Researcher: Our target, ribonuclease M5, offers a site where greasy side chains lie among charged ones. How does a minibinder cover the former without burying the latter unpaired?

Target sequence: MPKIVVVEGTHDEALIKQVFKGQACIVTNGSEISKETLEMISSLSKDNDIIVFTDPDHPGERIRARVHEVVPKAIDCFIKKSDCISKNKKKVGVEHATSEEIKELLGPYLEGDIKAKGNITRNDIVALGLTGSNSSPLREAVSSKLNIGRPNAKTFLNRVNMLGITVKKLNEIVGEINGKNR

Starting binder, our first template: QRYASRNLSRNERRFYMDALLQGVARRGKEEGDKEEARKRAARSYRFFERQYGAPISLDEYMSRLERALQ

Structure prediction before any mutation:
């Protein structure tokens, strides 16, 4: 299925199109996404994969949340602040990433078919201690290794399944973290 | 801040505008209120013109809406 990348600004779009010639992008033009842009995204999602690639800040996460409200299956692509900080270190944003970083982050989503979602269940994450009382430290540690932001338990489940990782892989990561603490 | 129309070809603008129109028309059919759909479409045209530059006239856009509502 063709892919469309949702970004915040025209500089983000320009950088992505430089690396991936002809790549379709939708620009939200700032921290608030308009009803019309959400309508476009929703309509396009019927025949296109929607990939959200926004700044690692509160405005970027708000845009991501709004897109997920109208396209629950939207694919999340994340960039760490350390990979998109300006040279003077005063600004953070996708527009400050290198072409190599953009290729590494977006390439897996743009240069192949999006695979079916993984099959990790709520029971699987309960059994692994990734939800419930005192689960946040382990969930944050696993999320950091997987580069999926800092999700709550429900969002965590969705994000790991979007990566297509297996219960076996997830269990290995959890075991590695808990094994060091045994 | 620059208008996004400088980064989009005419074909891309047509593609995105059609997607917006189809969304407006679908909502209008679901709600059963053609007059509200026409008002929403006029607003969506003005939004698209400001954001990207409209690749077709308002009259053509509204004609397409009327066909989609039928």

Modeller: Every structure and outcome here is a prediction, with no measured affinity behind it. Mutations are always in the binder, and I label the target's residues as such.

Researcher: A4 and S5 make no steady contact, while A19 packs against target L44 and forms a backbone hydrogen bond with target S43. How do A4K, S5Y and A19S affect the bound state?

Modeller: It is predicted to be greatly destabilised. No reliable pose emerges, and the three mutations cannot be judged separately.

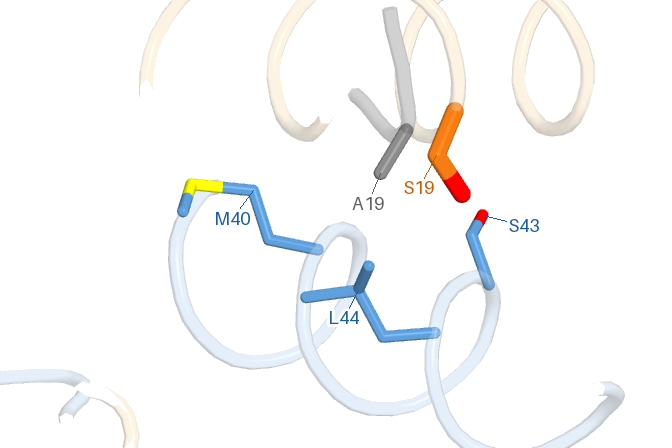
A19S beside target M40, S43 and L44, with the old side chain gray, the new one orange and the target blue. Only one of the repeated predictions is pictured each time, with dashes for its possible hydrogen bonds; the text counts only contacts that most of the models share.

Researcher: R2 grazes target N29, F15 rests on target L44, and L20 on target E36, E39 and M40. Is R2H, F15Y, L20K worth pursuing?

Modeller: No, predicted binding is far worse, with no dependable complex. Adding polar groups at two hydrophobic contacts may be costly.

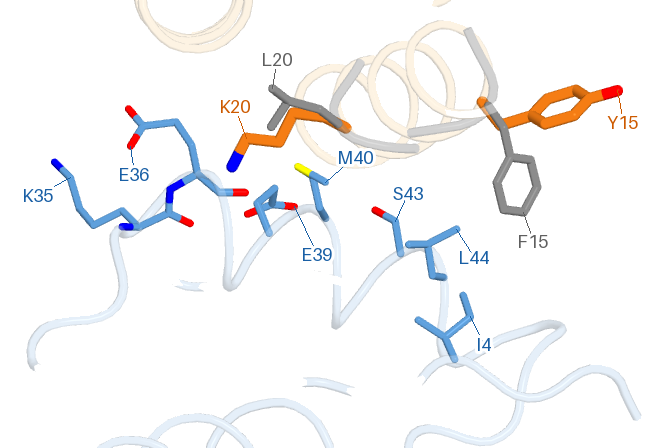
F15Y and L20K near target E36, E39, M40 and L44.

Researcher: L8 brushes target E13 and K17, and binder E36 has no steady partner. Y16 packs against target C25, I26, M40 and L44, hydrogen-bonding to that cysteine's backbone. What is the impact of L8R, Y16L and E36R?

Modeller: Strongly positive in the prediction, so this becomes the template. The pose shifts. R8 forms a salt bridge with target E13 and a hydrogen bond to the target C25 backbone, despite nearby target K17. L16 settles against target I4, A24, I26 and L44, while R36 has no steady contact. Charge pairing and a better hydrophobic fit may both contribute.

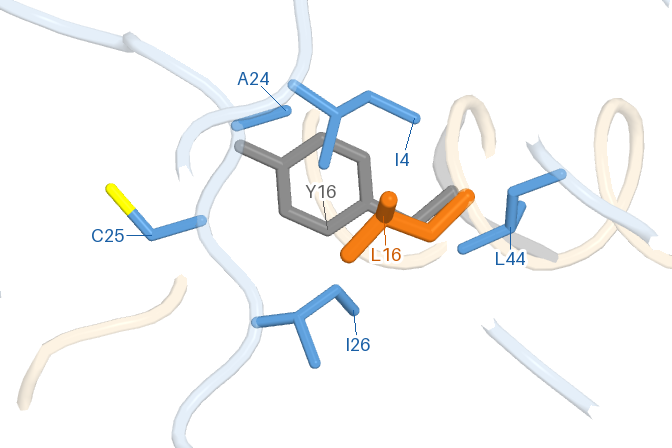
Y16L among target I4, A24, I26 and L44.

Researcher: S9, in the loop, has no steady contact. Is S9T an upgrade?

Modeller: No, a predicted downgrade. T9 finds no partner either, and R8 loses its hydrogen bond to target C25. Perhaps the branched side chain disturbs the loop.

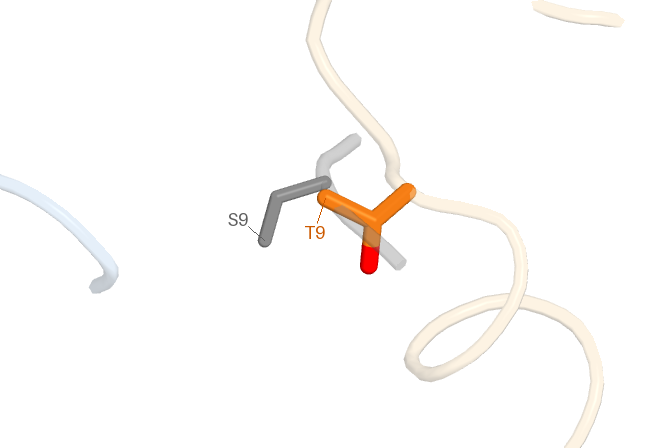
S9T, with no target residue close enough to draw.

Researcher: Y3 packs against target T10, F15 now against target P2, I4 and A24, and Y52 against target M40. What do Y3R, F15P and Y52F do to the bound state?

Modeller: The prediction is severe destabilisation, without a credible pose. Proline is a suspect, since it removes an aromatic contact and disrupts helical hydrogen bonding.

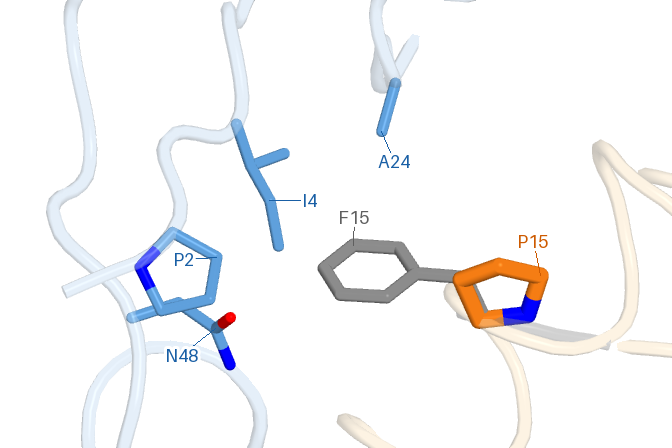
F15P near target P2, I4 and A24.

Researcher: S5 still has no steady contact. Is S5Y alone worth pursuing?

Modeller: No, it is expected to bind far worse. Y5 gains no partner, and contacts move elsewhere, with F15 leaving target P2 and R8 losing its bond to target C25. No direct contact explains this.

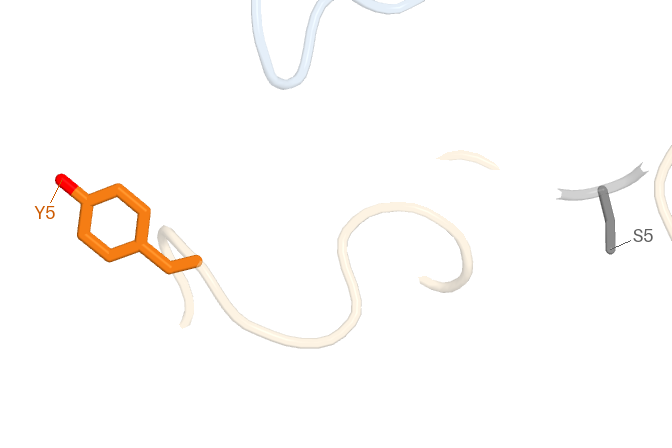
S5Y, with no target residue within drawing range.

Researcher: Y3 touches target T10, and R27 skims target K46. E12 lies near target E13, forms a salt bridge with target K17, packs on target A24 and hydrogen-bonds to the target C25 backbone. How would you describe the impact of Y3H, E12D and R27K?

Modeller: Very negative, most likely, as no convincing complex is predicted. Aspartate keeps the charge but may be too short for E12's partners.

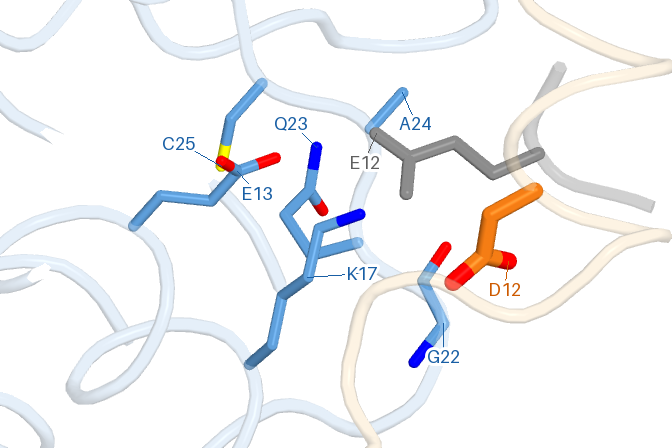
E12D near target E13, K17, A24 and C25.

Researcher: E12 has those same partners, and L16 sits on target I4, A24, I26 and L44. R26 packs against target K46, bonds to its backbone and pairs with target D47. Is E12D, L16F, R26H an upgrade?

Modeller: No, a large predicted downgrade, with a shifted pose. D12 hardly reaches target K17, and H26 holds nothing steadily. F16 loses target I4 but picks up target C25 and M40. The lost salt bridges and the extra bulk are both plausible causes.

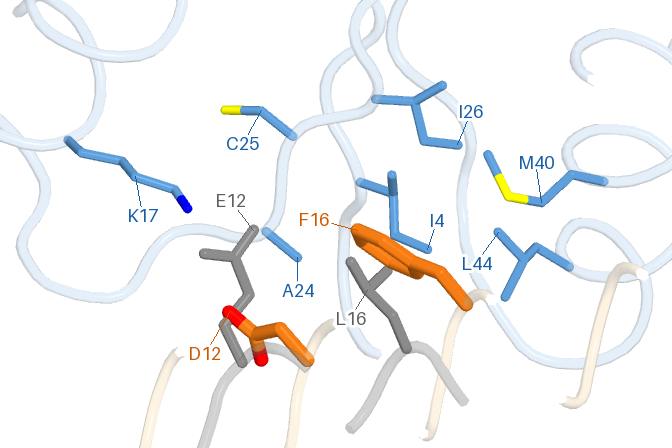
L16F and E12D near target I4, K17, I26 and M40.

Researcher: L16 covers that hydrophobic patch, E30 pairs with target K46, and F47 lies on target E36, T37 and M40. How does the bound state fare with L16G, E30N and F47Y?

Modeller: It is modelled as much less stable, with no trustworthy pose. Glycine probably leaves the patch uncovered and loosens the helix, though asparagine also gives up a charge.

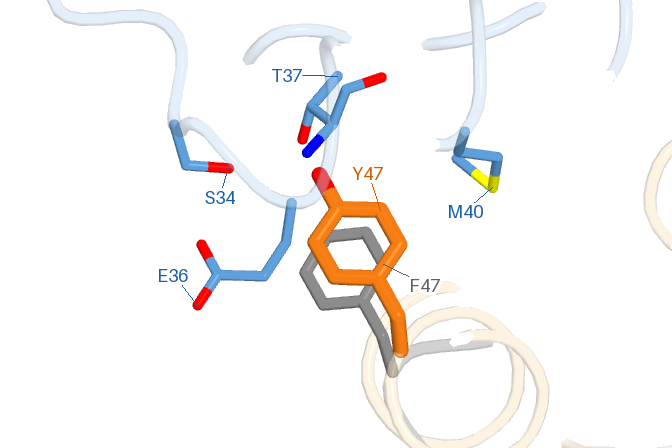
F47Y near target E36, T37 and M40.

Researcher: R8 pairs with target E13 and bonds to the target C25 backbone. Is R8Q worth pursuing?

Modeller: No, predicted binding is worse. Q8 keeps the backbone bond, but the salt bridge becomes a hydrogen bond. That suggests the positive charge helps, even beside target K17.

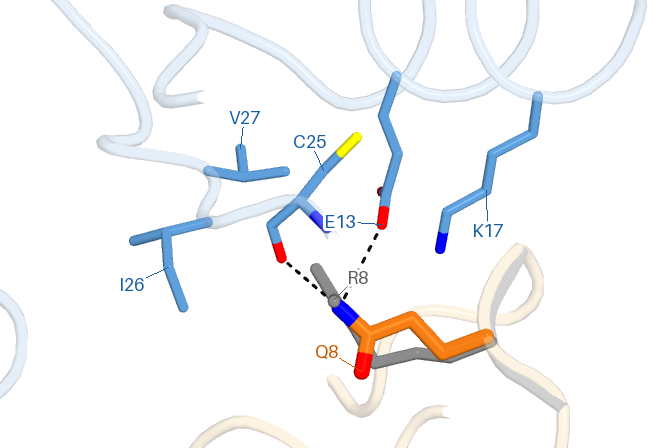
R8Q near target E13, K17 and C25.

Researcher: L16 occupies its patch, A19 only brushes target S43, L44 and N48, and R27 grazes target K46. What is the impact of L16K, A19R and R27K?

Modeller: Sharply negative by prediction, leaving the placement unresolved. Burying lysine among hydrophobic side chains is one likely penalty.

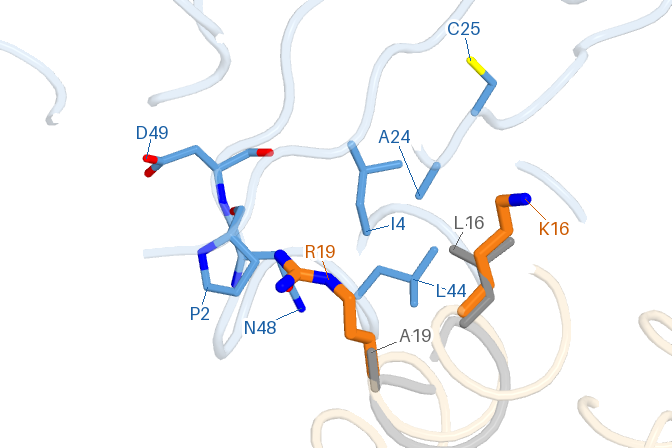
L16K and A19R near target I4, I26, L44 and N48.

Researcher: N7 packs on target E13 and makes a backbone hydrogen bond with target K17. L20 touches target M40, and R26 holds target K46 and D47. Is N7Y, L20P, R26K an upgrade?

Modeller: No, a steep computed downgrade, with no reliable docking. A proline within the main contact helix could distort it, although it is not tested alone.

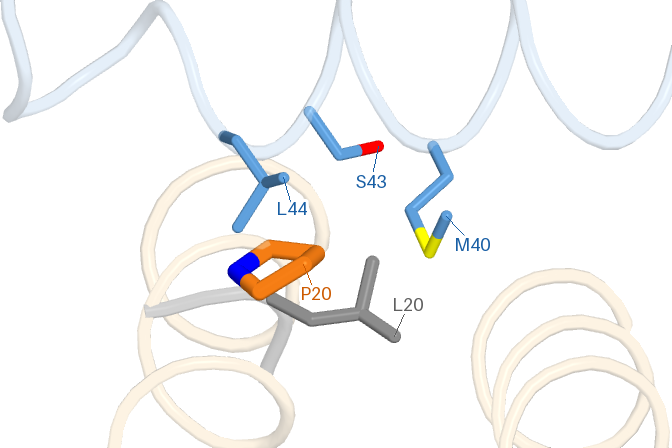
L20P near target M40, S43 and L44.

Researcher: L16 meets target I4, A24, I26 and L44, E30 meets target K46, and Y52 meets target M40. How would you characterise the bound state with L16M, E30D and Y52H?

Modeller: Heavily destabilised in the prediction, and no pose is convincing. These fairly conservative mutations may together spoil the fit, but the culprit is unclear.

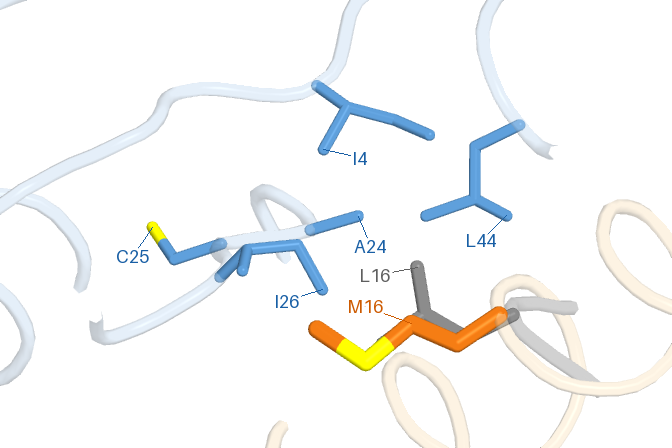
L16M among target I4, A24, I26 and L44.

Researcher: S5 and S44 lack steady contacts, and A19 lightly touches target S43, L44 and N48. Is S5Y, A19S, S44L worth pursuing?

Modeller: Yes, it is predicted to bind better and becomes the template. S19 hydrogen-bonds to target N48, and binder L44 packs against target E39. Y5 still has no steady partner. Since S5Y alone fares badly, the other mutations may compensate for it, but neither is isolated.

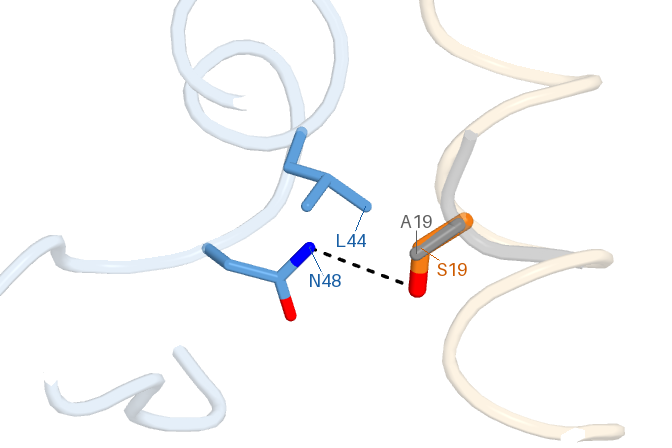
A19S beside target L44 and N48.

Researcher: E12 still engages target K17, A24 and C25, close to target E13. What is the impact of E12A?

Modeller: Strongly negative, as modelled, and no dependable pose remains. Alanine offers neither the salt bridge nor a side-chain hydrogen bond, which apparently outweighs any relief from repulsion by target E13.

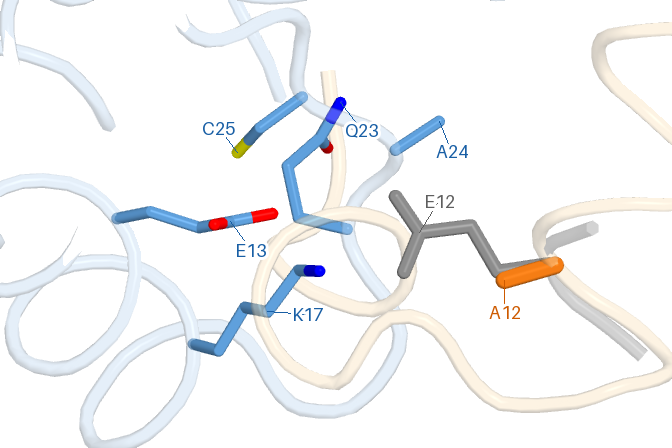
E12A near target E13, K17, A24 and C25.

Researcher: R8 engages target E13 and C25, S19 bonds to target N48, and binder L44 touches target E39. Is R8A, S19N, L44Y an upgrade?

Modeller: No, a major predicted downgrade, without a credible complex. Losing arginine probably contributes, as R8Q suggests, but the other two may also matter.

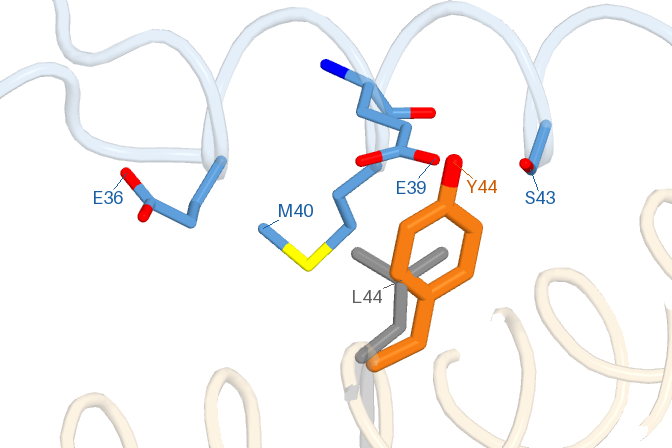
Binder L44Y near target E36, E39, M40 and S43.

Researcher: F15 covers target P2, I4 and A24, G23 skims target S43 and K46, and F47 covers target E36, T37 and M40. What happens to the bound state with F15H, G23A and F47V?

Modeller: It is expected to be much weaker, with its geometry uncertain. Replacing both phenylalanines plausibly sacrifices packing, and alanine may crowd a close approach.

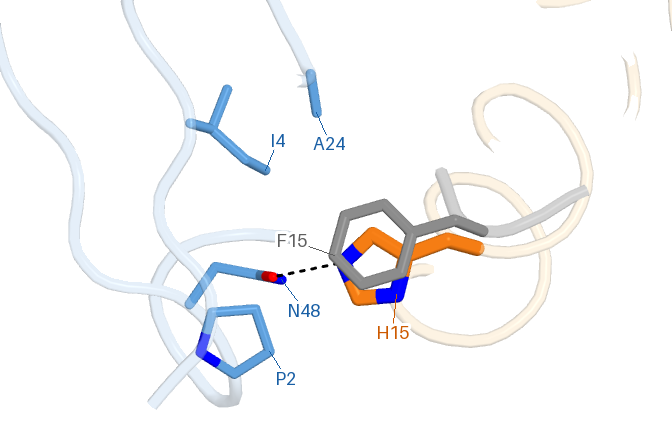
F15H near target P2, I4 and A24.

Researcher: V24 makes only glancing contact with target S43. Is V24T worth pursuing?

Modeller: Yes, predicted binding improves, and it is carried forward. T24 hydrogen-bonds to target S43. R27 also gains hydrogen bonds to that serine and the target E39 backbone, although R40 loses its salt bridge to that glutamate. Threonine keeps valine's shape while adding a hydroxyl, which seems to suit this polar spot.

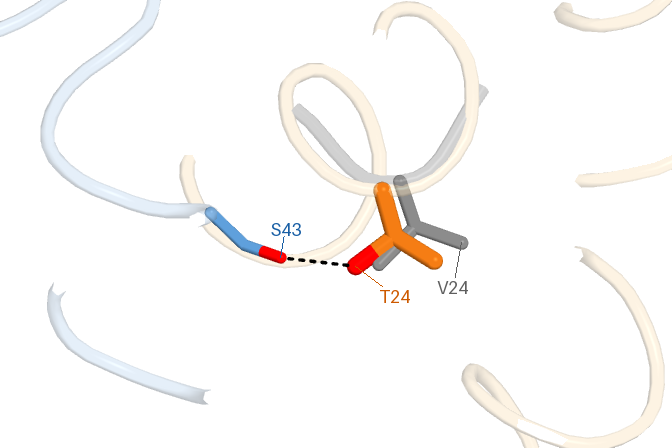
V24T beside target S43.

Researcher: Which design is best overall?

Modeller: That V24T variant, which also carries S5Y, L8R, Y16L, A19S, E36R and S44L. It is predicted to bind far better than the start, with a confidently modelled interface.

Its sequence: QRYAYRNRSRNERRFLMDSLLQGTARRGKEEGDKERARKRAARLYRFFERQYGAPISLDEYMSRLERALQ

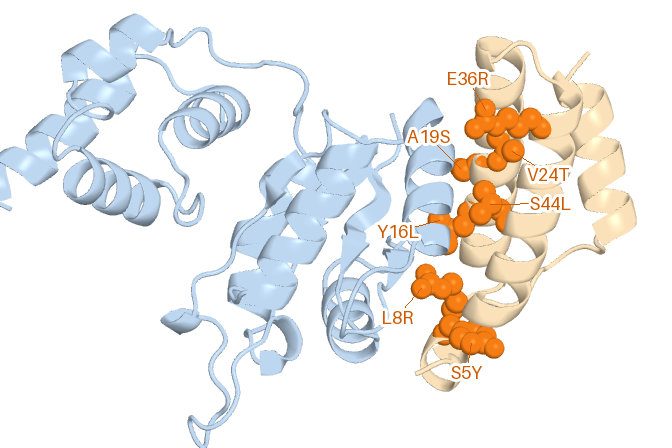
The final complex, with the target pale blue, the binder pale orange and the changed side chains as orange spheres.

Researcher: What does this target want from a binder?

Modeller: The predictions favor a hydrophobic centre with matched polar edges. F15 and L16 cover the patch around target I4 and A24, while L20, F47 and Y52 gather on target M40. At one edge, long charged side chains suit positions 8 and 12, with arginine reaching target E13 and glutamate reaching target K17. At the other, R26 and E30 pair with target D47 and K46. Small hydroxyl side chains at 19 and 24 meet target N48 and S43.

The predictions argue against removing the charges at 8 and 12, and, less directly, against shortening those side chains or putting charges or prolines in the hydrophobic centre. Even positions without steady contacts, such as 5 and 9, can affect predicted binding, so each mutation needs judging in its own template.